Designing a nanobody against an HNH endonuclease

The surface this nanobody covers on its target, an HNH endonuclease, is a patchwork: a loop of small residues, a pair of acidic side chains, a short strand and parts of the neighboring helices. All structures and binding outcomes here are computed predictions, with no experiment behind them.

Target sequence: MARPSGPKTRNSGQWSESKFNSFIRNQLRGATRKWGPISQVKKEANISRGNYKCAGCGEIVPPTIKVGRKRMNNVFVDHIEPIVDPKVGFTSFDDYIDRMFCEKDNLQLLCGPCHDVKSMQERQTAKERRQGEKDGS

Starting nanobody: QVQLVESGGGLVQSGDSLRLSCTASGRIFKRLSFGWYRQAPGKRRELVADIYNIGLTNYADSVKGRFTISRDNTKDTVYLQMNSLKPEDTAVYYCNAERVALREQYWGKGTQVTVSS

In silico complex, binder last:
């Protein structure tokens, strides 16, 4: 978002390289919905009907919760080492694909609150990296 | 395969502090949750404290406020800081690690902590 785009050399001159990379990454993210290890981890975390064990806090949680008038998902399959390392940022599609389509050893089920905690930690680490890059340059 | 090595045990007096360390081999430290267990002679092994890979911690009631578990991902090490030690804390302390998605557990050989009155 904050990075300036380069010259528009892709998609008949309509897209920068950055825009093209974002397009490809979004398509790959969609494919994870069919990645078998994700389904397996969720199934294995289900200890009984409506009861999932969160790897982040150890609590048994329901798969959905009420938030106001809506029922929201409360279980998320999380990449323990995230798809993009927040200390480094995006490096290559090879690394991105390898991290995204990982095996069960790098996957865990988290409840909503633990997923939020981890996401905030990762965002803070990425923010500090980007600030360090500006200050150190 | 993960190997766990505990250190830092010893003989101390009531009221003293000790810090236990547990170093994990292998490149999967970040994928592990850790726990410290203890076993006194003639007693069952009991959980003292655990720490999840996202950093959340839990403590047995008997040690709350006195013991602190922490992890250092750069040194592949988990610590148990034990303050205000009591004779009742005398036990062999074991490090435990779990690979959450695989449900595999690993145990160290233990380190003796002895607290004299």
């Amino acid at each position: 978002m904050a990075r300036p785009s380069g010259p528009k050399t892709r998609n008949s001159g309509q897209w920068s390289e950055s825009k093209f990379n974002s397009f490809i990454r979004n398509q790959l993210r969609g494919a994870t919905r069919k990645w078998g290890p994700i389904s397996q981890v969720k199934k294995e975390a289900n200890i009984s009907r409506g009861n999932y064990k969160c790897a982040g806090c150890g609590e048994i949680v329901p798969p959905t919760i009420k938030v106001g008038r809506k029922r929201m998902n409360n279980v998320f399959v999380d990449h323990i080492e995230p798809i993009v390392d927040p200390k480094v940022g995006f490096t290559s599609f090879d690394d991105y694909i390898d991290r995204m389509f990982c095996e069960k050893d790098n996957l865990q089920l988290l409840c909503g609150p633990c997923h939020d905690v981890k996401s905030m930690q990762e965002r803070q680490t990425a923010k500090e990296r980007r600030q360090g890059e500006k200050d150190g340059s | 395969q993960v190997q766990l090595v505990e250190s830092g045990g010893g003989l101390v007096q009531s009221g003293d502090s000790l810090r236990l360390s547990c170093t994990a081999s292998g490149r999967i430290f970040k994928r592990l949750s850790f726990g410290w267990y203890r076993q006194a002679p003639g007693k069952r092994r009991e959980l003292v404290a655990d720490i999840y890979n996202i950093g959340l911690t839990n403590y047995a009631d008997s040690v709350k406020g006195r013991f602190t578990i922490s992890r250092d991902n750069t040194k592949d090490t988990v610590y148990l800081q034990m303050n205000s030690l009591k004779p009742e804390d005398t036990a062999v302390y074991y490090c435990n690690a779990e690979r959450v998605a695989l449900r595999e557990q690993y145990w160290g050989k233990g380190t003796q902590v002895t607290v004299s009155s």

Residues are numbered sequentially along each chain, without an antibody numbering scheme. At the start, the binder's CDR1 reaches the target's Glu81 and Asp105, CDR2 lies over the target loop from Ala55 to Gly58, and CDR3 meets the target around Glu44, Ala55, Lys104 and Asp105. Each mutant is made from the best design so far, called the reference, and compared with it.

1. In which direction do Y52N in CDR2 and L102P in CDR3 together push predicted binding? Sharply downward. In the reference, the binder's Tyr52 lies across target residues Ala55 to Gly58, and its Leu102 rests on the target's Lys104 and Asp105. The mutant cannot be placed reliably on the target, so its contacts are unknown. Either replacement could be responsible, and neither is kept.

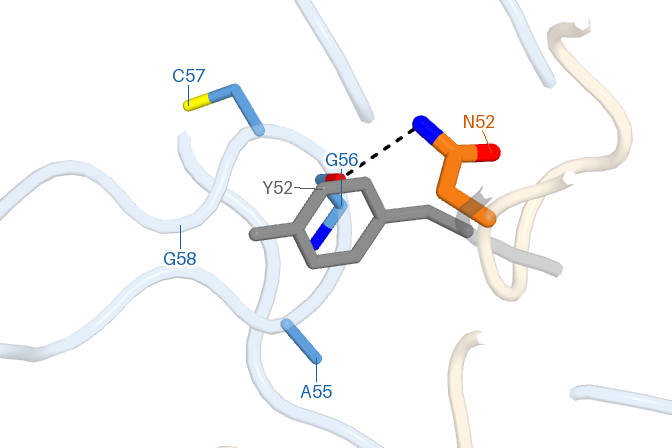
Y52N beside target residues Ala55 to Gly58, with the old side chain gray, the new one orange and the target's residues blue. The close-ups each come from a single predicted structure, whose polar contacts are dashed; the description keeps to bonds found in a majority of the models.

2. After A101S in CDR3, does predicted binding go down? No, it goes up. The binder's Ala101 only grazes the target's Val41, Glu44, Lys104 and Leu107, whereas serine hydrogen-bonds to the backbone of Lys104 and Leu107. A hydroxyl adds little bulk and probably suits a spot where backbone groups are available as partners. This mutant becomes the reference.

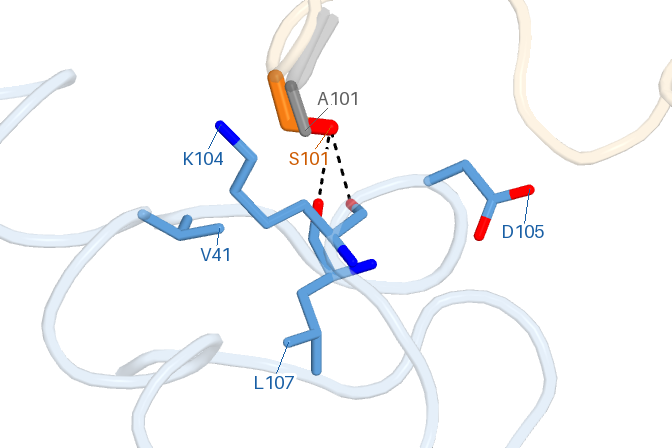
A101S with the target's Val41, Lys104, Asp105 and Leu107.

3. What is the expected outcome of I54T in CDR2? Probably unchanged binding. Isoleucine packs against the target's Gly56, Cys114 and Lys118, with a backbone hydrogen bond to Gln121. Threonine keeps only Gly56 but adds a hydrogen bond to its backbone, and the binder's CDR3 contacts rearrange. Gains and losses seem to cancel, and Ile54 stays.

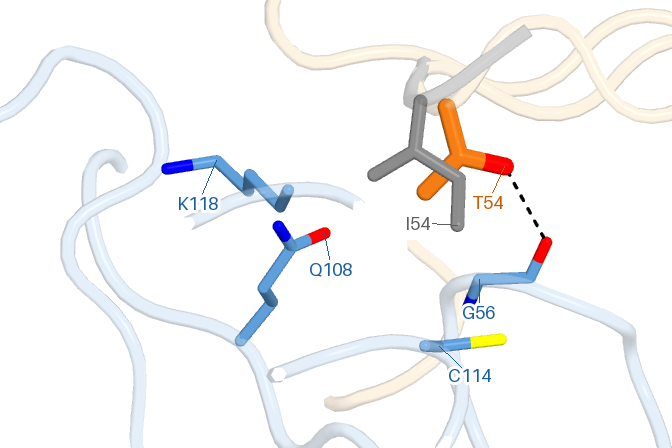
I54T with the target's Gly56, Gln108, Cys114 and Lys118.

4. Is N53T in CDR2 predicted to bind better or worse than the reference? Much better. Both asparagine and threonine hydrogen-bond to the target's Gln108. Elsewhere, the binder's Val100 gains the target's Lys53, and its Ser101 settles against Gln108 and bonds to the Leu109 backbone while releasing Lys104. The salt bridge from its Arg99 to the target's Asp105 is lost. The same shifts accompany I54T, so contacts alone do not explain the gain. Threonine's branched shape may steady the loop. It is carried forward.

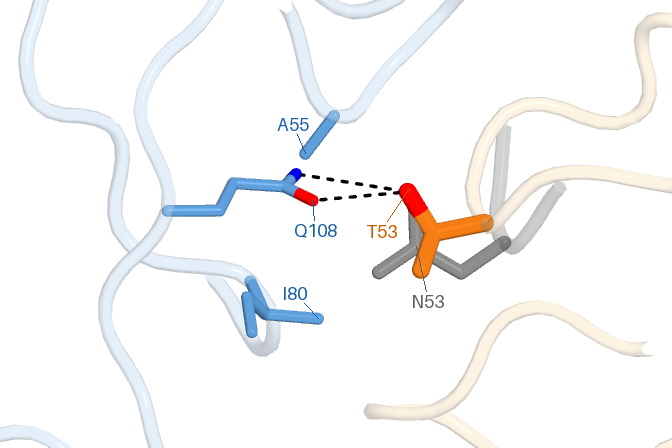
N53T with the target's Ala55, Ile80 and Gln108.

5. Which way does R27K in CDR1 move predicted binding? Nowhere; it stays about level. Neither arginine nor lysine holds a lasting contact with the target, and the positive charge is conserved, so the interface presumably feels little difference. Arg27 remains.

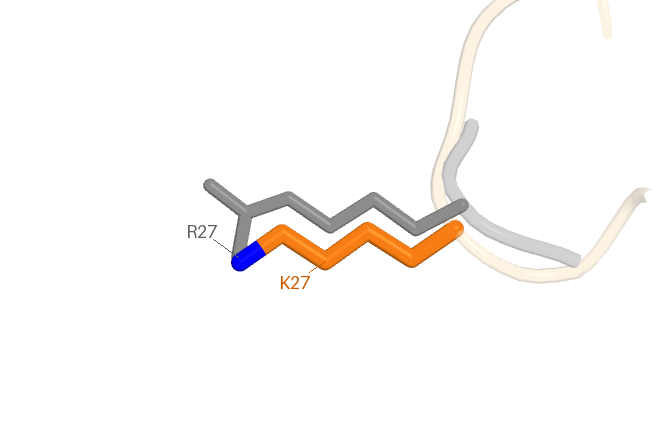
R27K, with no target residue near enough to be drawn.

6. With K30R in CDR1 and Y52G in CDR2, does modelled binding fall? Yes, it falls. The binder's Lys30 only brushes the target's Ile80 and Glu81, and arginine packs on Glu81. Glycine, however, gives up the tyrosine's hold on target residues Gly56 to Gly58, and the binder's Val100 leaves the target's Lys53 and Ala55. Losing the ring is a plausible cause, but this mutant cannot separate the replacements. Both are dropped.

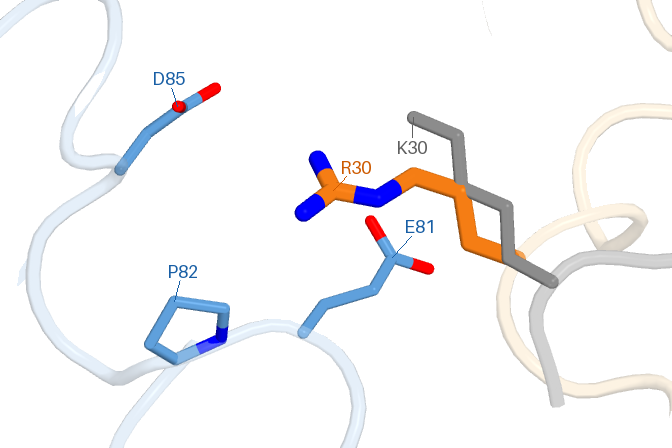
K30R with the target's Glu81, Pro82 and Asp85.

7. What should we expect from L102I in CDR3? Probably diminished binding. Leucine packs on the target's Lys104, while isoleucine makes only glancing contact with Lys104 and Asp105. The binder's Val100 and Ser101 also lose contacts, although its Arg99 regains the salt bridge to Asp105. Isoleucine branches closer to the backbone, so shape seems to matter here as well as hydrophobicity. Leu102 stays.

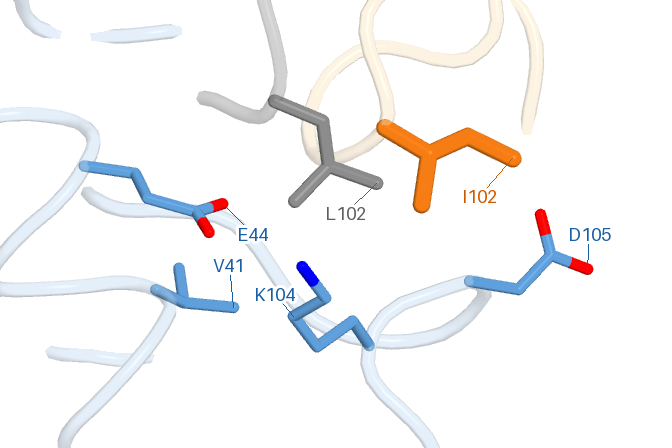
L102I with the target's Val41, Glu44, Lys104 and Asp105.

8. Does Y52N on its own make a better or worse binder in the model? Worse. Tyrosine spans the target's Gly56, Cys57 and Gly58, whereas asparagine reaches only Gly56, packing on it and hydrogen-bonding to its backbone. The binder's Val100 again leaves the target's Lys53 and Ala55. Glycines expose flat backbone on which a ring can lie, and a hydrogen bond apparently does not replace that coverage. The reference is unchanged.

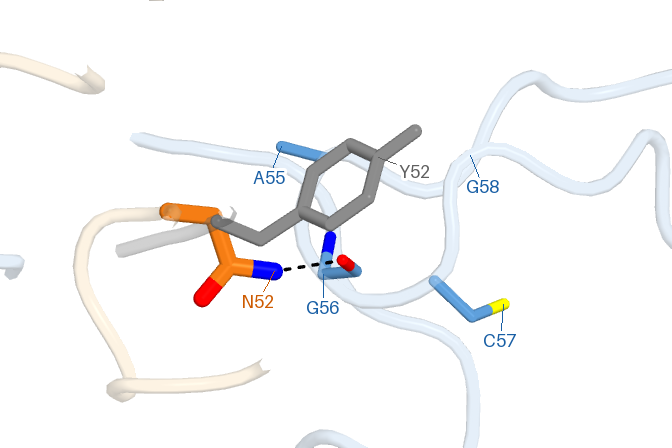
Y52N with the target's Ala55, Gly56, Cys57 and Gly58.

9. In which direction do Y52F in CDR2 and R99Y in CDR3 push predicted binding? Upward. Phenylalanine covers target residues Gly56 to Gly58 just as tyrosine does, so those contacts need no hydroxyl. The binder's Arg99 scarcely reaches the target's Asp105, but Tyr99 packs against it. The binder's Lys30 also gains packing and a salt bridge with the target's Glu81. The credit cannot be divided between the replacements, and both enter the reference.

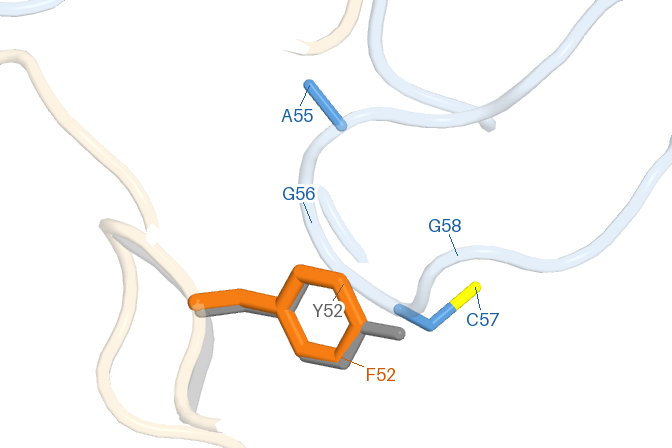
Y52F with target residues Ala55 to Gly58.

10. After L102G in CDR3, is binding predicted to go down? Yes, a long way. Leucine's packing on the target's Lys104 disappears, and glycine merely grazes the target's Lys53 as the nanobody shifts position. The binder's Lys30 and Arg31 both lose their salt bridges to the target's Glu81, and Arg31 pairs with Glu44. Leucine may help fix the whole binding orientation, and it is retained.

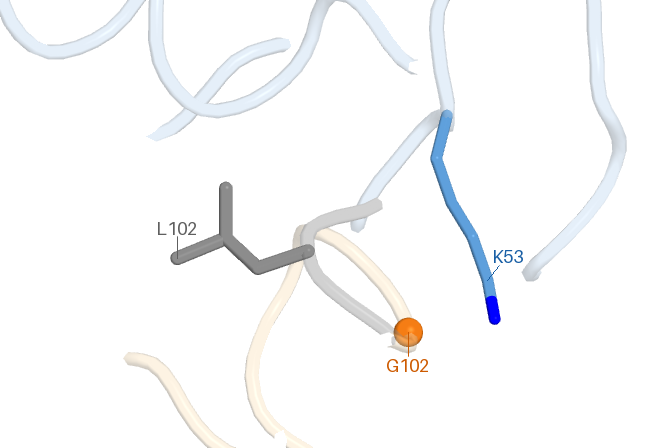
L102G near the target's Lys53, with the old binder laid onto the new pose.

11. What is the expected effect of R31Q in CDR1? Probably much weaker binding. The binder's Arg31 forms salt bridges with the target's Glu81 and Asp105, hydrogen-bonds to Asn106 and packs against Ile80, Glu81 and Asn106. With glutamine, no dependable arrangement of the complex emerges. A shorter, neutral side chain cannot form those salt bridges, which suggests that arginine anchors this acidic patch. Arg31 stays.

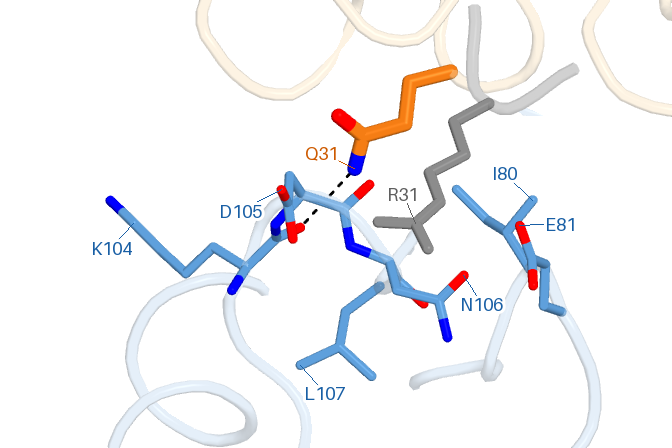
R31Q with the target's Ile80, Glu81, Asp105 and Asn106.

12. Is F52K in CDR2 expected to bind better or worse than the reference? Far worse. Phenylalanine covers the target's Gly56, Cys57 and Gly58, but lysine packs only on Gly56. The binder also loses Val100's packing and the salt bridge from Lys30 to the target's Glu81. A narrow, flexible, charged chain seems a poor substitute for a flat ring, and it is not kept.

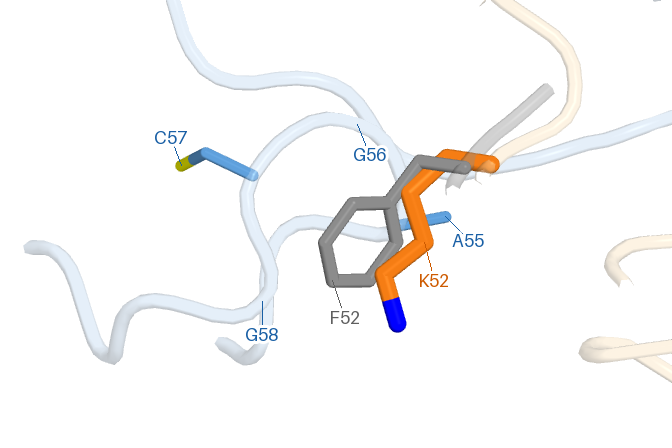
F52K with target residues Ala55 to Gly58.

13. Which way does F52V in CDR2 send predicted binding? Steeply downward. Valine also holds only the target's Gly56, giving up Cys57 and Gly58, and the binder's Val100 again loses the target's Lys53 and Ala55. Since valine is nonpolar, hydrophobicity alone appears insufficient, and the ring's breadth is the likelier requirement. Phe52 remains.

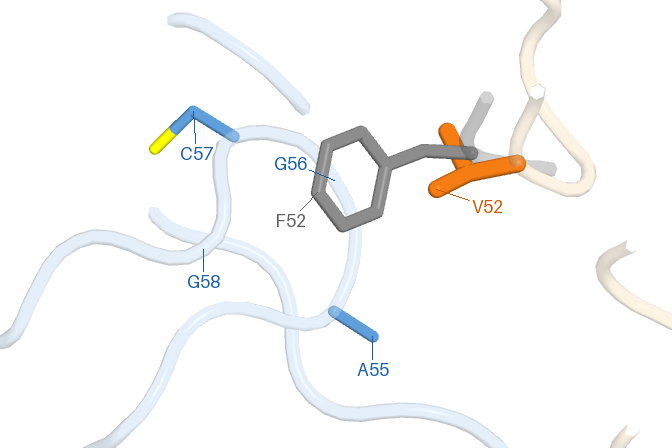
F52V with target residues Ala55 to Gly58.

14. With F52Y in CDR2 and L102K in CDR3, does computed binding drop? Yes, greatly. Tyrosine keeps the ring's contacts with target residues Gly56 to Gly58. Lysine gives up leucine's packing on the target's Lys104 and only skims Asp105, and the binder's Arg31 loses its salt bridge to Glu81. Suspicion falls on L102K, since earlier references tolerate Tyr52 and no other residue tried at 102 has matched leucine, but it is not tested alone. Neither replacement is kept.

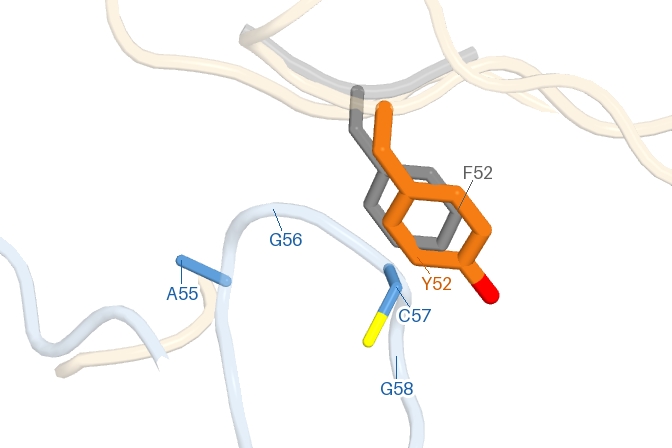
F52Y with target residues Ala55 to Gly58.

15. What outcome is expected for K30D in CDR1? Probably a large loss of binding. Lysine packs against the target's Glu81 and forms a salt bridge with it, while aspartate has only a faint contact with Ile80. Reversing the charge beside an acidic patch likely turns attraction into repulsion. Lys30 stays.

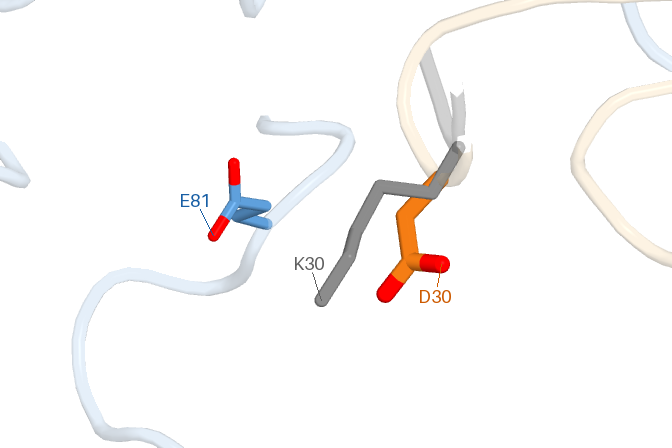
K30D with the target's Glu81.

16. Does the model rate T53L in CDR2 better or worse than the reference? Much worse. Threonine hydrogen-bonds to the target's Gln108, and with leucine the complex has no reliable placement. Leucine is bulkier and lacks the polar group that both threonine and asparagine offer, so crowding or the missing bond could be responsible. Thr53 is retained.

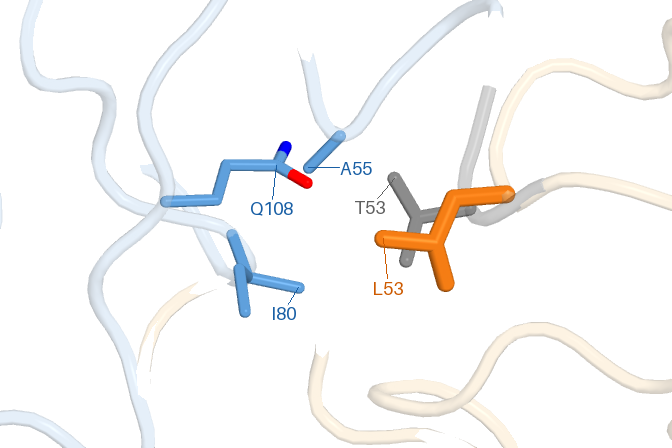
T53L with the target's Ala55, Ile80 and Gln108.

17. In which direction does K30R alone push predicted binding? Downward. Arginine still packs on the target's Glu81 but does not form lysine's salt bridge. Positive charge is apparently not enough at this CDR1 position, and the broader tip of arginine may fit less well. The reference keeps Lys30.

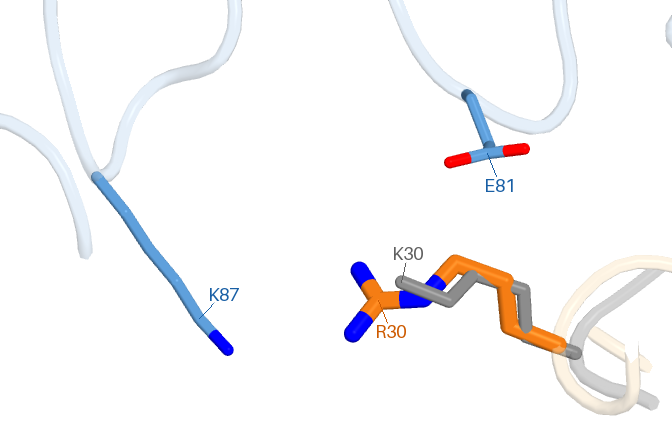
K30R with the target's Glu81 and Lys87.

18. After Y99F in CDR3, does predicted binding go down? No, it stays about level. Both rings pack on the target's Asp105, so the hydroxyl looks dispensable. The binder's Lys30 loses its packing and salt bridge with the target's Glu81 at no clear cost, a sign that this bridge cannot fully explain the preference for lysine at 30. Tyr99 stays.

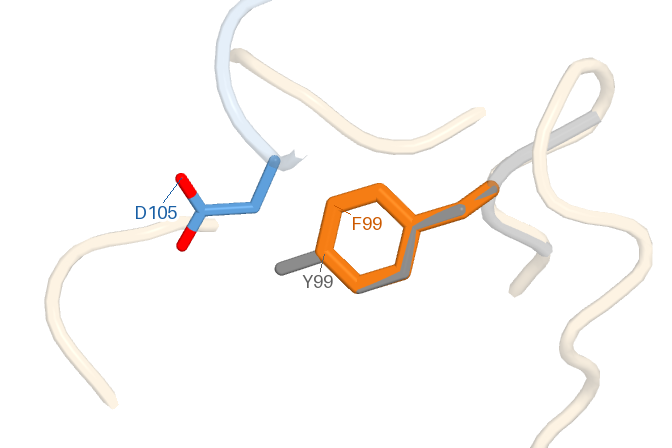
Y99F with the target's Asp105.

The best design overall is the mutant from paragraph 9, which carries Y52F, N53T, R99Y and A101S. It is predicted to bind far better than the starting nanobody, and its interface is modelled with confidence.

Final nanobody: QVQLVESGGGLVQSGDSLRLSCTASGRIFKRLSFGWYRQAPGKRRELVADIFTIGLTNYADSVKGRFTISRDNTKDTVYLQMNSLKPEDTAVYYCNAEYVSLREQYWGKGTQVTVSS

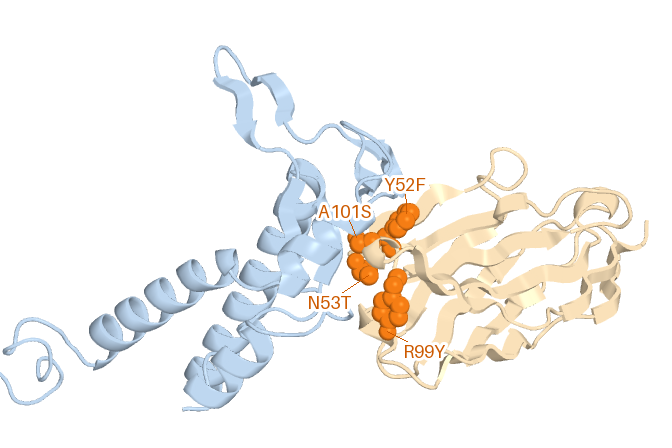
The whole final complex, with the target pale blue, the binder pale orange and the side chains that differ from the start as orange spheres.

What does this target want from a binder? In CDR1, the predictions favor Arg31 reaching the target's Glu81 and Asp105, with Lys30 beside it. In CDR2, they favor an aromatic ring at 52 lying across target residues Gly56 to Gly58, and a small polar threonine at 53 bonding to Gln108. In CDR3, they favor Ser101 for hydrogen bonding to the target backbone and Leu102 for packing on the target's Lys104. Either ring serves at 99, although its advantage over arginine is never isolated. Binder positions 27 and 54 tolerate the replacements tried, while Leu56, Val100 and Arg103 make contacts but remain untested.

The predictions argue against removing the charge at binder position 31, placing aspartate or arginine at 30, giving up the ring at 52, putting leucine at 53, or exchanging Leu102, even for its isomer isoleucine.